Mutations in a nanobody designed against a Colletotrichum ABM domain-containing protein

Target, the ABM domain-containing protein from Colletotrichum: MATVFQVTVHVHPRDVSRFLEASEPTIEKMKRESELMYFEMYQMHDSPGTIIWIEKWSEPVDWILKHQMTKDYYNDYFDATEPFYIKPRELKILSPLGPRYAYQKS

Starting nanobody, numbered sequentially along the chain: QVQLQESGGGLVQPGGSLRLSCSASGSNMSGYDRGWYRQALGKQRELVANITARGKAKYIDSVKGRFTISRDNAKNMVYLQMNSLKPEDTAVYFCNAGLRWASSAGGGYAYWGQGTQVTVSS

Structure prediction before any mutation:
């Protein structure tokens, strides 16, 4: 029962490189978690200060909220990145629709 | 099952003080951000104050210097000390417990209390 989070962050376009650099330590810690199945960050094509990422976790949403999202290292992320925000972050929780609607080239 | 319960609301004269409390049961909330929101009659619910798991507090401009949010993780409690109360502070006050990584515009994914009425009138 996998859970997907889509997160959108808004920074000034000139701050994108600094925002990404500030995010790296937390991203590296997340990648060491055995429950993280997929993570990728994207820059919106026609809005360069808009950064979107996908996190796919192998656990149901209640587990992620209780056990993963309570990790202290997320506070390091916010302390480092919140000064760049120009409006509030956005979060969507998504469910995979199954392998018939998924493809990843190996 | 997480349950949050507010207390300490009531009727107070302008310039008075109240201390709101929010108890939590069903899970340890020390890793959560805690907040107070309020909803006046006919208005949308708005943030009042937030305190992170690490103890960093933030306030909306209209309450800065008058309200203080604090937390006691050992008792699983969060408080809002409300001083110099004004009629415009009249509202139902809700506490919440949320996760910074699950935060979103409008409050994100969080547990909410039932609310406590604060009325400031002469």
């Amino acid at each position: 029962m996998a859970t997907v989070f889509q997160v959108t962050v808004h920074v000034h376009p000139r701050d994108v490189s600094r925002f990404l650099e500030a995010s790296e330590p937390t991203i590296e810690k997340m990648k060491r978690e055995s429950e993280l199945m997929y993570f990728e960050m994207y820059q919106m094509h026609d809005s360069p200060g808009t950064i979107i990422w996908i996190e796919k976790w192998s656990e149901p949403v209640d587990w992620i909220l209780k056990h993963q999202m309570t990790k202290d290292y997320y506070n390091d992320y916010f302390d480092a990145t919140e000064p760049f925000y120009i409006k509030p972050r956005e979060l969507k929780i998504l469910s995979p629709l199954g392998p018939r609607y998924a493809y990843q080239k190996s | 099952q997480v349950q949050l319960q507010e207390s300490g609301g009531g009727l107070v004269q302008p310039g008075g003080s109240l201390r709101l409390s929010c108890s939590a049961s069903g899970s340890n909330m020390s890793g959560y951000d805690r907040g107070w929101y309020r909803q006046a009659l006919g208005k949308q619910r708005e943030l009042v104050a937030n305190i992170t798991a690490r103890g960093k507090a933030k306030y909306i401009d209209s309450v800065k210097g008058r309200f203080t949010i604090s937390r006691d993780n050992a008792k699983n409690m969060v408080y809002l000390q409300m001083n110099s109360l004004k009629p415009e502070d009249t509202a139902v006050y809700f506490c919440n417990a949320g996760l910074r990584w699950a935060s979103s515009a409008g409050g994100g994914y969080a547990y909410w209390g039932q609310g406590t009425q604060v009325t400031v009138s002469s």

All structures and binding effects described here come from computational prediction rather than measurement.

Mutant 1 carries p.Gly31Ala in the binder's CDR1, where glycine makes no lasting target contact. With this mutation, predicted binding goes up. Ala31 rests against Thr70 in a target loop, and this small nonpolar contact may explain the gain, although binder Arg100 and Trp101 give up some contacts. The mutant becomes the running best.

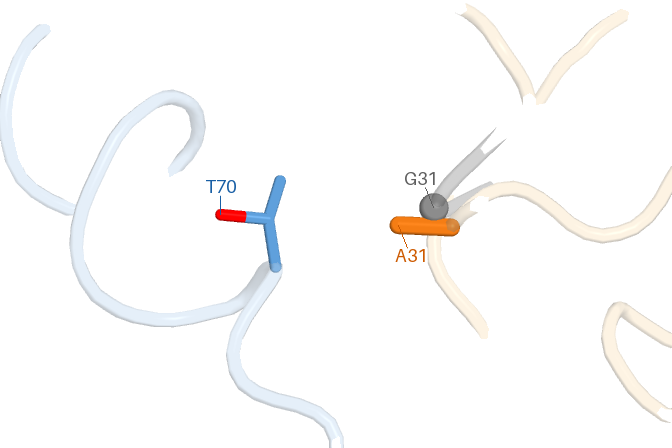
Close-up of p.Gly31Ala beside target Thr70, with the old side chain in gray, the new one in orange and target residues in blue. These views use one predicted model apiece and draw its polar contacts as dashes; the description keeps to bonds found in a majority of the models.

Mutant 2, p.Ala31Ser/p.Ala53Gly, alters the alanine against target Thr70 and a CDR2 alanine that grazes target Asn75. It behaves in the model as a compromised binder. Ser31 keeps its contact and adds a hydrogen bond to the Thr70 backbone, while Gly53 loses touch with the target. Glycine may loosen CDR2, but either mutation could be responsible.

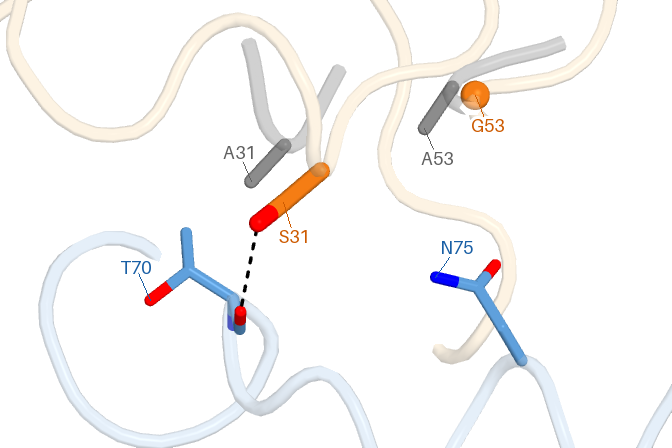
The p.Ala31Ser/p.Ala53Gly sites with target Thr70 and Asn75.

Mutant 3, p.Arg100Phe, replaces a CDR3 arginine that lies against target Phe78 and forms salt bridges with Asp79 and Glu82. According to the prediction, it binds far worse than the running best. No reliable bound arrangement emerges. Phenylalanine offers nonpolar surface but cannot pair with carboxylates, so the lost charge probably matters.

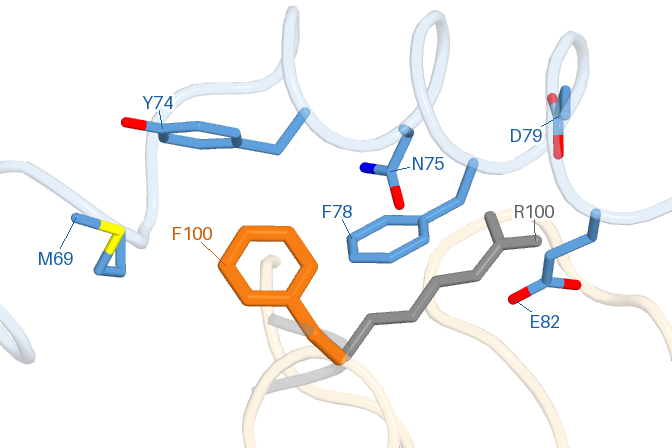
The p.Arg100Phe mutant overlaid on the earlier pose, near target Phe78, Asp79 and Glu82.

Mutant 4, p.Ala31Pro/p.Leu99Asn, changes the alanine beside target Thr70 and a CDR3 leucine nestled against target Leu65, Met69 and Thr70. Computed binding goes down. Pro31 still meets Thr70, while Asn99 touches Met69 and hydrogen-bonds to the Leu65 backbone. A polar amide may cover this largely hydrophobic patch less well than leucine, though the proline could also contribute.

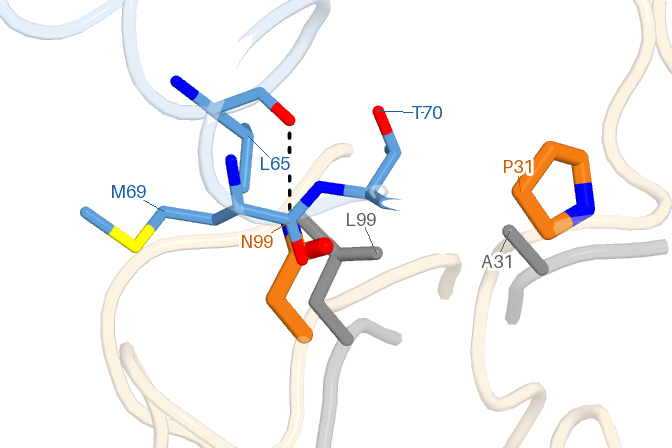
The p.Ala31Pro/p.Leu99Asn sites with target Leu65, Met69 and Thr70.

Mutant 5 is p.Arg54Phe/p.Tyr109Asn. In CDR2, Arg54 forms salt bridges with target Asp72, Asp76 and Asp79 and leans on Asn75; in CDR3, Tyr109 covers target Val61, Leu65 and Ile93. The mutant is modelled as a severely compromised binder. Its position on the target is uncertain, plausibly because charge pairing and hydrophobic cover disappear together.

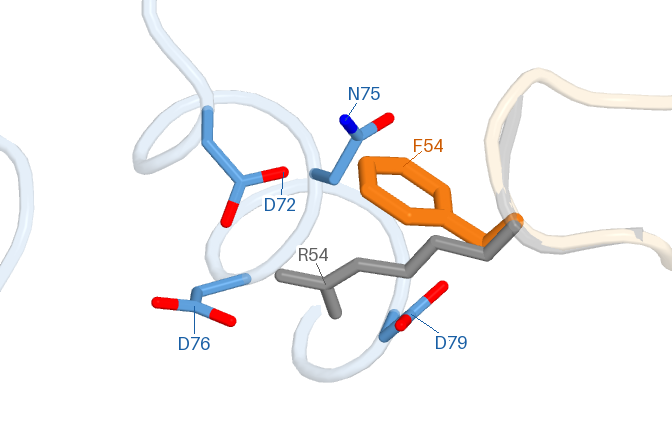
The p.Arg54Phe mutation overlaid on the earlier pose, near target Asp72, Asn75, Asp76 and Asp79.

Mutant 6, p.Tyr109Arg, changes only the tyrosine lying over target Val61, Leu65 and Ile93. It is predicted to bind far worse than the running best. The model finds no convincing complex, suggesting that a charged guanidinium group is a poor substitute for an aromatic ring on these aliphatic side chains.

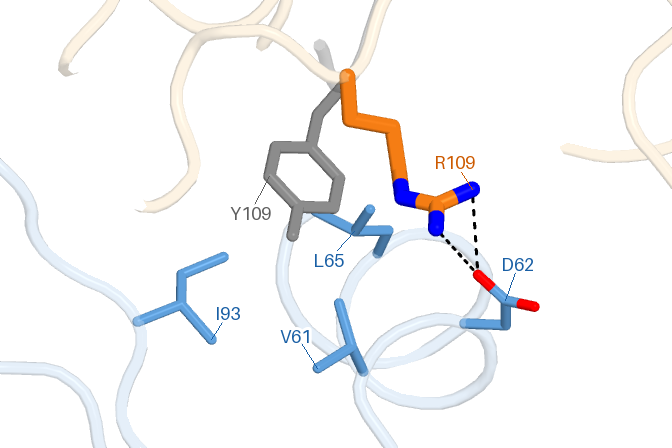
The p.Tyr109Arg site with target Val61, Asp62, Leu65 and Ile93.

Mutant 7, p.Tyr32Phe/p.Ala105Pro, alters a CDR1 tyrosine touching target Thr70 and a CDR3 alanine without a persistent contact. With these mutations, expected binding falls. Phe32 retains Thr70 and Pro105 reaches target Pro88, so the contacts do not explain the decline. The missing hydroxyl or a more constrained CDR3 backbone might be at fault.

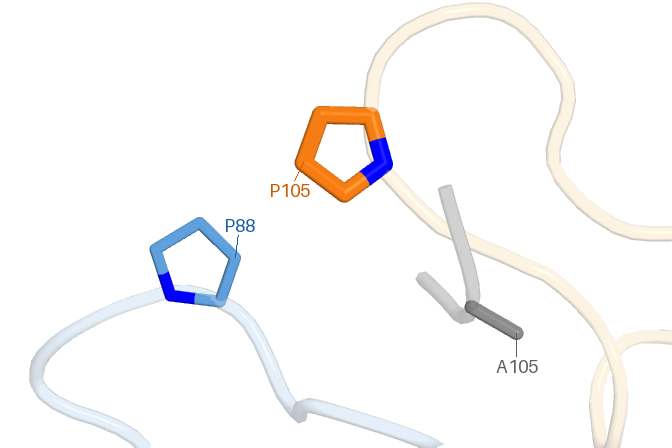
The p.Ala105Pro site near target Pro88, with the old binder overlaid on the new pose.

Mutant 8, p.Arg100Thr/p.Tyr109Phe, replaces the arginine paired with target Asp79 and Glu82 and the tyrosine on target Val61, Leu65 and Ile93. It behaves computationally as a greatly weakened binder. No dependable pose is found. Threonine has neither the reach nor the charge of arginine, making it the likelier cause, but the milder change at 109 is not tested alone.

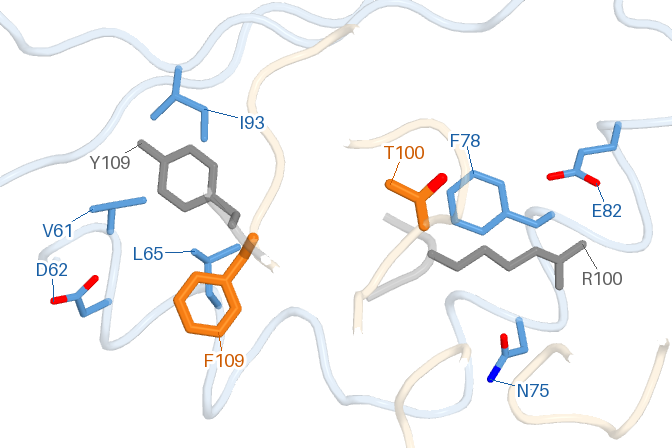
The p.Arg100Thr/p.Tyr109Phe mutant overlaid on the earlier pose, with target Val61, Leu65, Phe78, Glu82 and Ile93.

Mutant 9, p.Arg54His, exchanges the arginine that engages Asp72, Asn75, Asp76 and Asp79 on a target helix. According to the prediction, it binds worse than the running best. His54 touches and hydrogen-bonds to Asn75, but the salt bridges vanish. Shorter and mostly neutral, histidine seems unable to complement the acidic cluster.

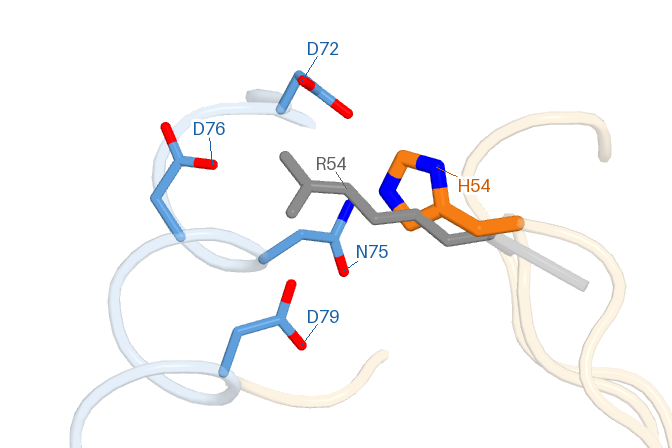
The p.Arg54His site with target Asp72, Asn75, Asp76 and Asp79.

Mutant 10, p.Leu99Arg/p.Tyr109Asp, substitutes the leucine on target Leu65, Met69 and Thr70 and the tyrosine on target Val61, Leu65 and Ile93. Predicted binding drops sharply. The binder cannot be placed with confidence. Both mutations bring charge to a mostly nonpolar surface, where shedding water is probably costly, though their effects cannot be separated.

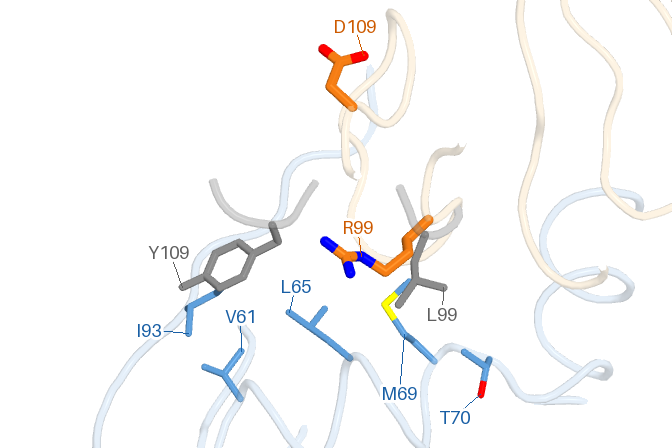
The p.Leu99Arg/p.Tyr109Asp sites with target Val61, Leu65, Met69, Thr70 and Ile93.

Mutant 11, p.Arg54Lys, puts another basic residue in place of the arginine bridging target Asp72, Asp76 and Asp79. It is modelled as a poorer binder. Lys54 stays against Asn75 but pairs only with Asp79, and added contacts from binder Trp101 to target Met30 and Glu55 do not make up the difference. Charge alone appears insufficient: arginine's broad guanidinium group can span carboxylates that lysine's compact amine misses.

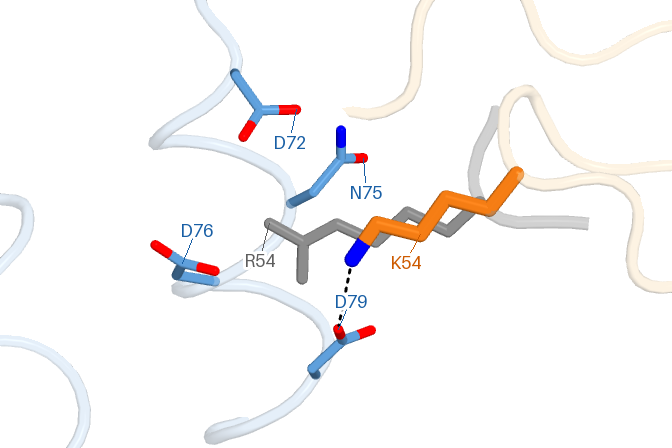
The p.Arg54Lys site with target Asp72, Asn75, Asp76 and Asp79.

Mutant 12, p.Leu99Tyr/p.Arg100Gln, changes adjacent CDR3 residues, the first touching target Leu65, Met69 and Thr70, the second target Phe78, Asp79 and Glu82. It is computed to bind far worse than the running best. Its binding mode is unresolved. Neutral glutamine cannot form salt bridges, in keeping with the other replacements of Arg100, and tyrosine may also crowd its site.

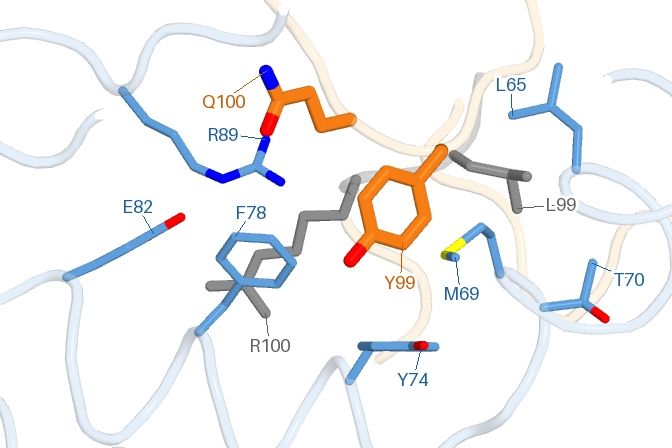
The p.Leu99Tyr/p.Arg100Gln mutant overlaid on the earlier pose, with target Leu65, Met69, Thr70, Phe78 and Glu82.

Mutant 13, p.Ser104Gly/p.Tyr109Pro, alters a CDR3 serine that brushes target Arg89, Glu90 and Leu91, and the tyrosine on target Val61, Leu65 and Ile93. With this pair, modelled binding goes down. Gly104 only skims Arg89, and Pro109 keeps just Leu65. Reduced hydrophobic cover is a plausible reason, although both mutations also change backbone flexibility.

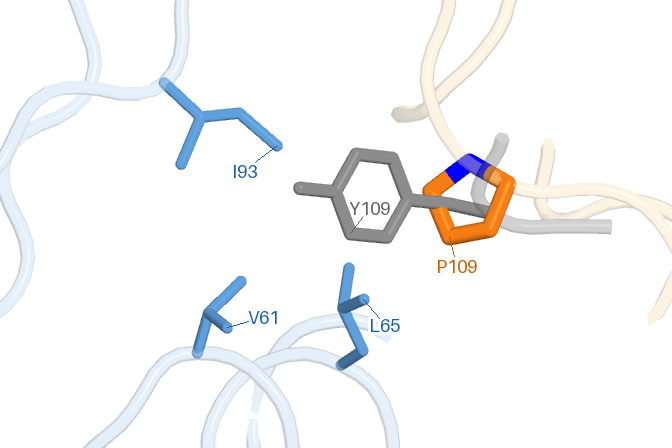
The p.Tyr109Pro site with target Val61, Leu65 and Ile93.

Mutant 14, p.Arg54Tyr/p.Ser104Val, replaces the arginine at the target's aspartate cluster and the serine lightly touching target Arg89, Glu90 and Leu91. In the prediction it behaves as a much weaker binder. No trustworthy complex results. Losing the salt bridges probably contributes, as with histidine at 54, but a bulky ring or the branched valine may add to the damage.

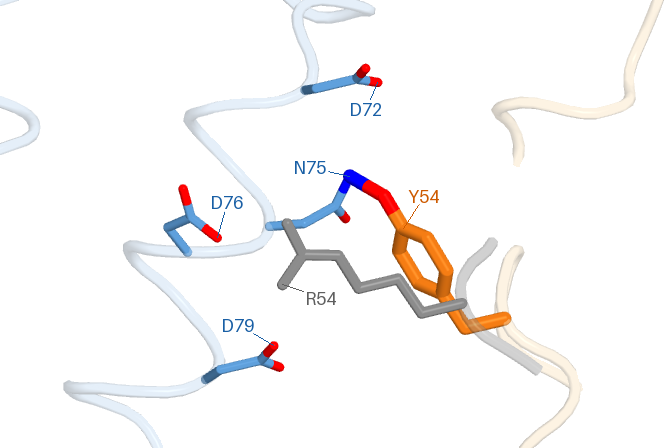
The p.Arg54Tyr site with target Asp72, Asn75, Asp76 and Asp79.

Mutant 15, p.Asp33Val/p.Ala102Phe, changes a CDR1 aspartate with no stable target contact and a CDR3 alanine that only just reaches target Leu65 and Leu91. According to the prediction, it binds better than the running best. Phe102 settles against target Leu65, Met69, Leu91 and Ile93, and binder Arg100 regains a backbone hydrogen bond to target Arg89. The ring probably fills hydrophobic space between helix and strand. Val33 makes no lasting contact, but an indirect benefit cannot be excluded. Both mutations are carried forward.

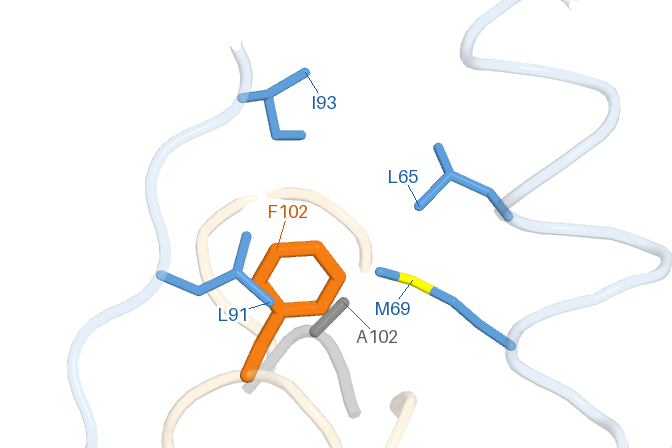
The p.Ala102Phe site with target Leu65, Met69, Leu91 and Ile93.

Mutant 16 is p.Ala53Pro/p.Trp101Ile. Binder Ala53 grazes target Asn75, while Trp101 in CDR3 sits among target Trp53, Met69, Tyr74, Tyr77, Phe78, Arg89 and Leu91. With these mutations, predicted binding goes up. Pro53 now presses against Asn75. Ile101 keeps Met69, Phe78, Leu91 and the backbone hydrogen bond to Arg89, while binder Phe102 loses Met69 and Arg100 loses its own bond to Arg89. The contacts alone do not explain the gain; proline may steady CDR2 next to Arg54, or isoleucine may fit with less strain. Both mutations join the running best.

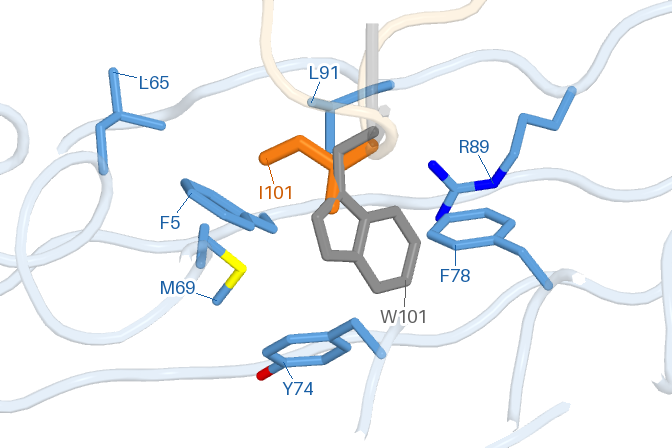
The p.Trp101Ile site with target Phe5, Leu65, Met69, Tyr74, Phe78, Arg89 and Leu91.

Mutant 17, p.Lys56His/p.Tyr109Met, alters a CDR2 lysine without a consistent target contact and the tyrosine now resting on target Leu65 and Ile93. It is modelled as a compromised binder. His56 makes only glancing contact with target Asp79, and Met109 keeps Leu65 but loses Ile93. A flexible chain may cover this patch less well than a ring, though removing positive charge near an acidic surface could also matter.

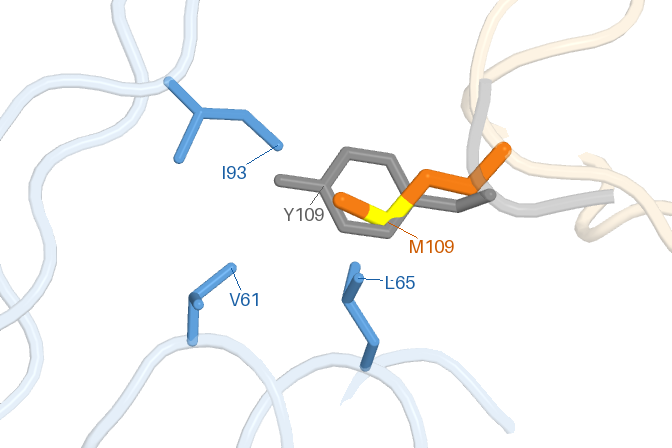
The p.Tyr109Met site with target Val61, Leu65 and Ile93.

Mutant 18, p.Ala57Pro/p.Lys58Glu, changes a CDR2 alanine that has no sustained target contact and a lysine only faintly touching target Glu82. According to the prediction, it binds about as well as the running best. Neither new residue engages the target, and tolerance of the charge reversal suggests that Lys58 contributes little here. The mutations are not kept.

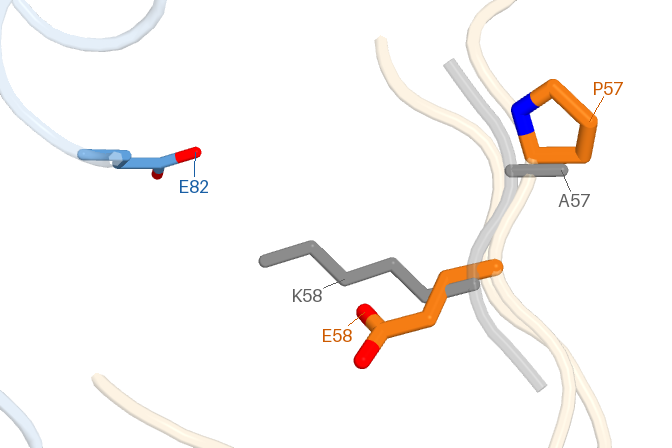
The p.Ala57Pro/p.Lys58Glu sites with target Glu82.

The best design overall is mutant 16, which carries p.Gly31Ala/p.Asp33Val/p.Ala53Pro/p.Trp101Ile/p.Ala102Phe relative to the start. It is predicted to bind far better than the starting nanobody, with a confidently modelled interface.

Its sequence: QVQLQESGGGLVQPGGSLRLSCSASGSNMSAYVRGWYRQALGKQRELVANITPRGKAKYIDSVKGRFTISRDNAKNMVYLQMNSLKPEDTAVYFCNAGLRIFSSAGGGYAYWGQGTQVTVSS

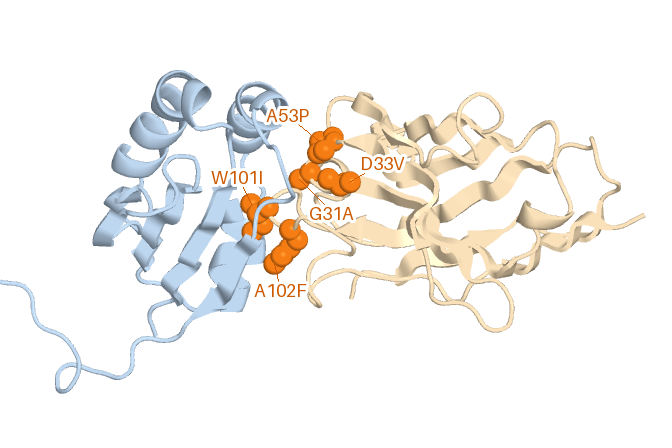
The whole final complex, with the target in pale blue, the binder in pale orange and side chains that differ from the start as orange spheres.

Against this target, the predictions favor arginines on the acidic helix and hydrophobic side chains on the neighboring nonpolar surface. Binder Arg54 pairs with target Asp72, Asp76 and Asp79, and binder Arg100 with Asp79 and Glu82. Every mutant lacking either arginine is predicted to bind worse, even with lysine at 54.

On the nonpolar side, the models favor binder Leu99 on target Leu65, Met69 and Thr70; Ile101 on Met69, Phe78 and Leu91; Phe102 on Leu65, Leu91 and Ile93; and Tyr109 on Leu65 and Ile93. Binder Ile101 and Ser103 add hydrogen bonds to target Arg89. At the rim, binder Ala31 and Tyr32 meet target Thr70, and Pro53 meets target Asn75. Support for Val33, Pro53, Ile101 and Phe102 comes only from paired mutations.

The predictions argue against replacing either arginine, placing charged or small polar residues at binder positions 99 and 109, or giving up the tyrosine's hydrophobic cover. They also caution against judging a mutation by added contacts alone, since several mutants gain hydrogen bonds yet lose predicted binding.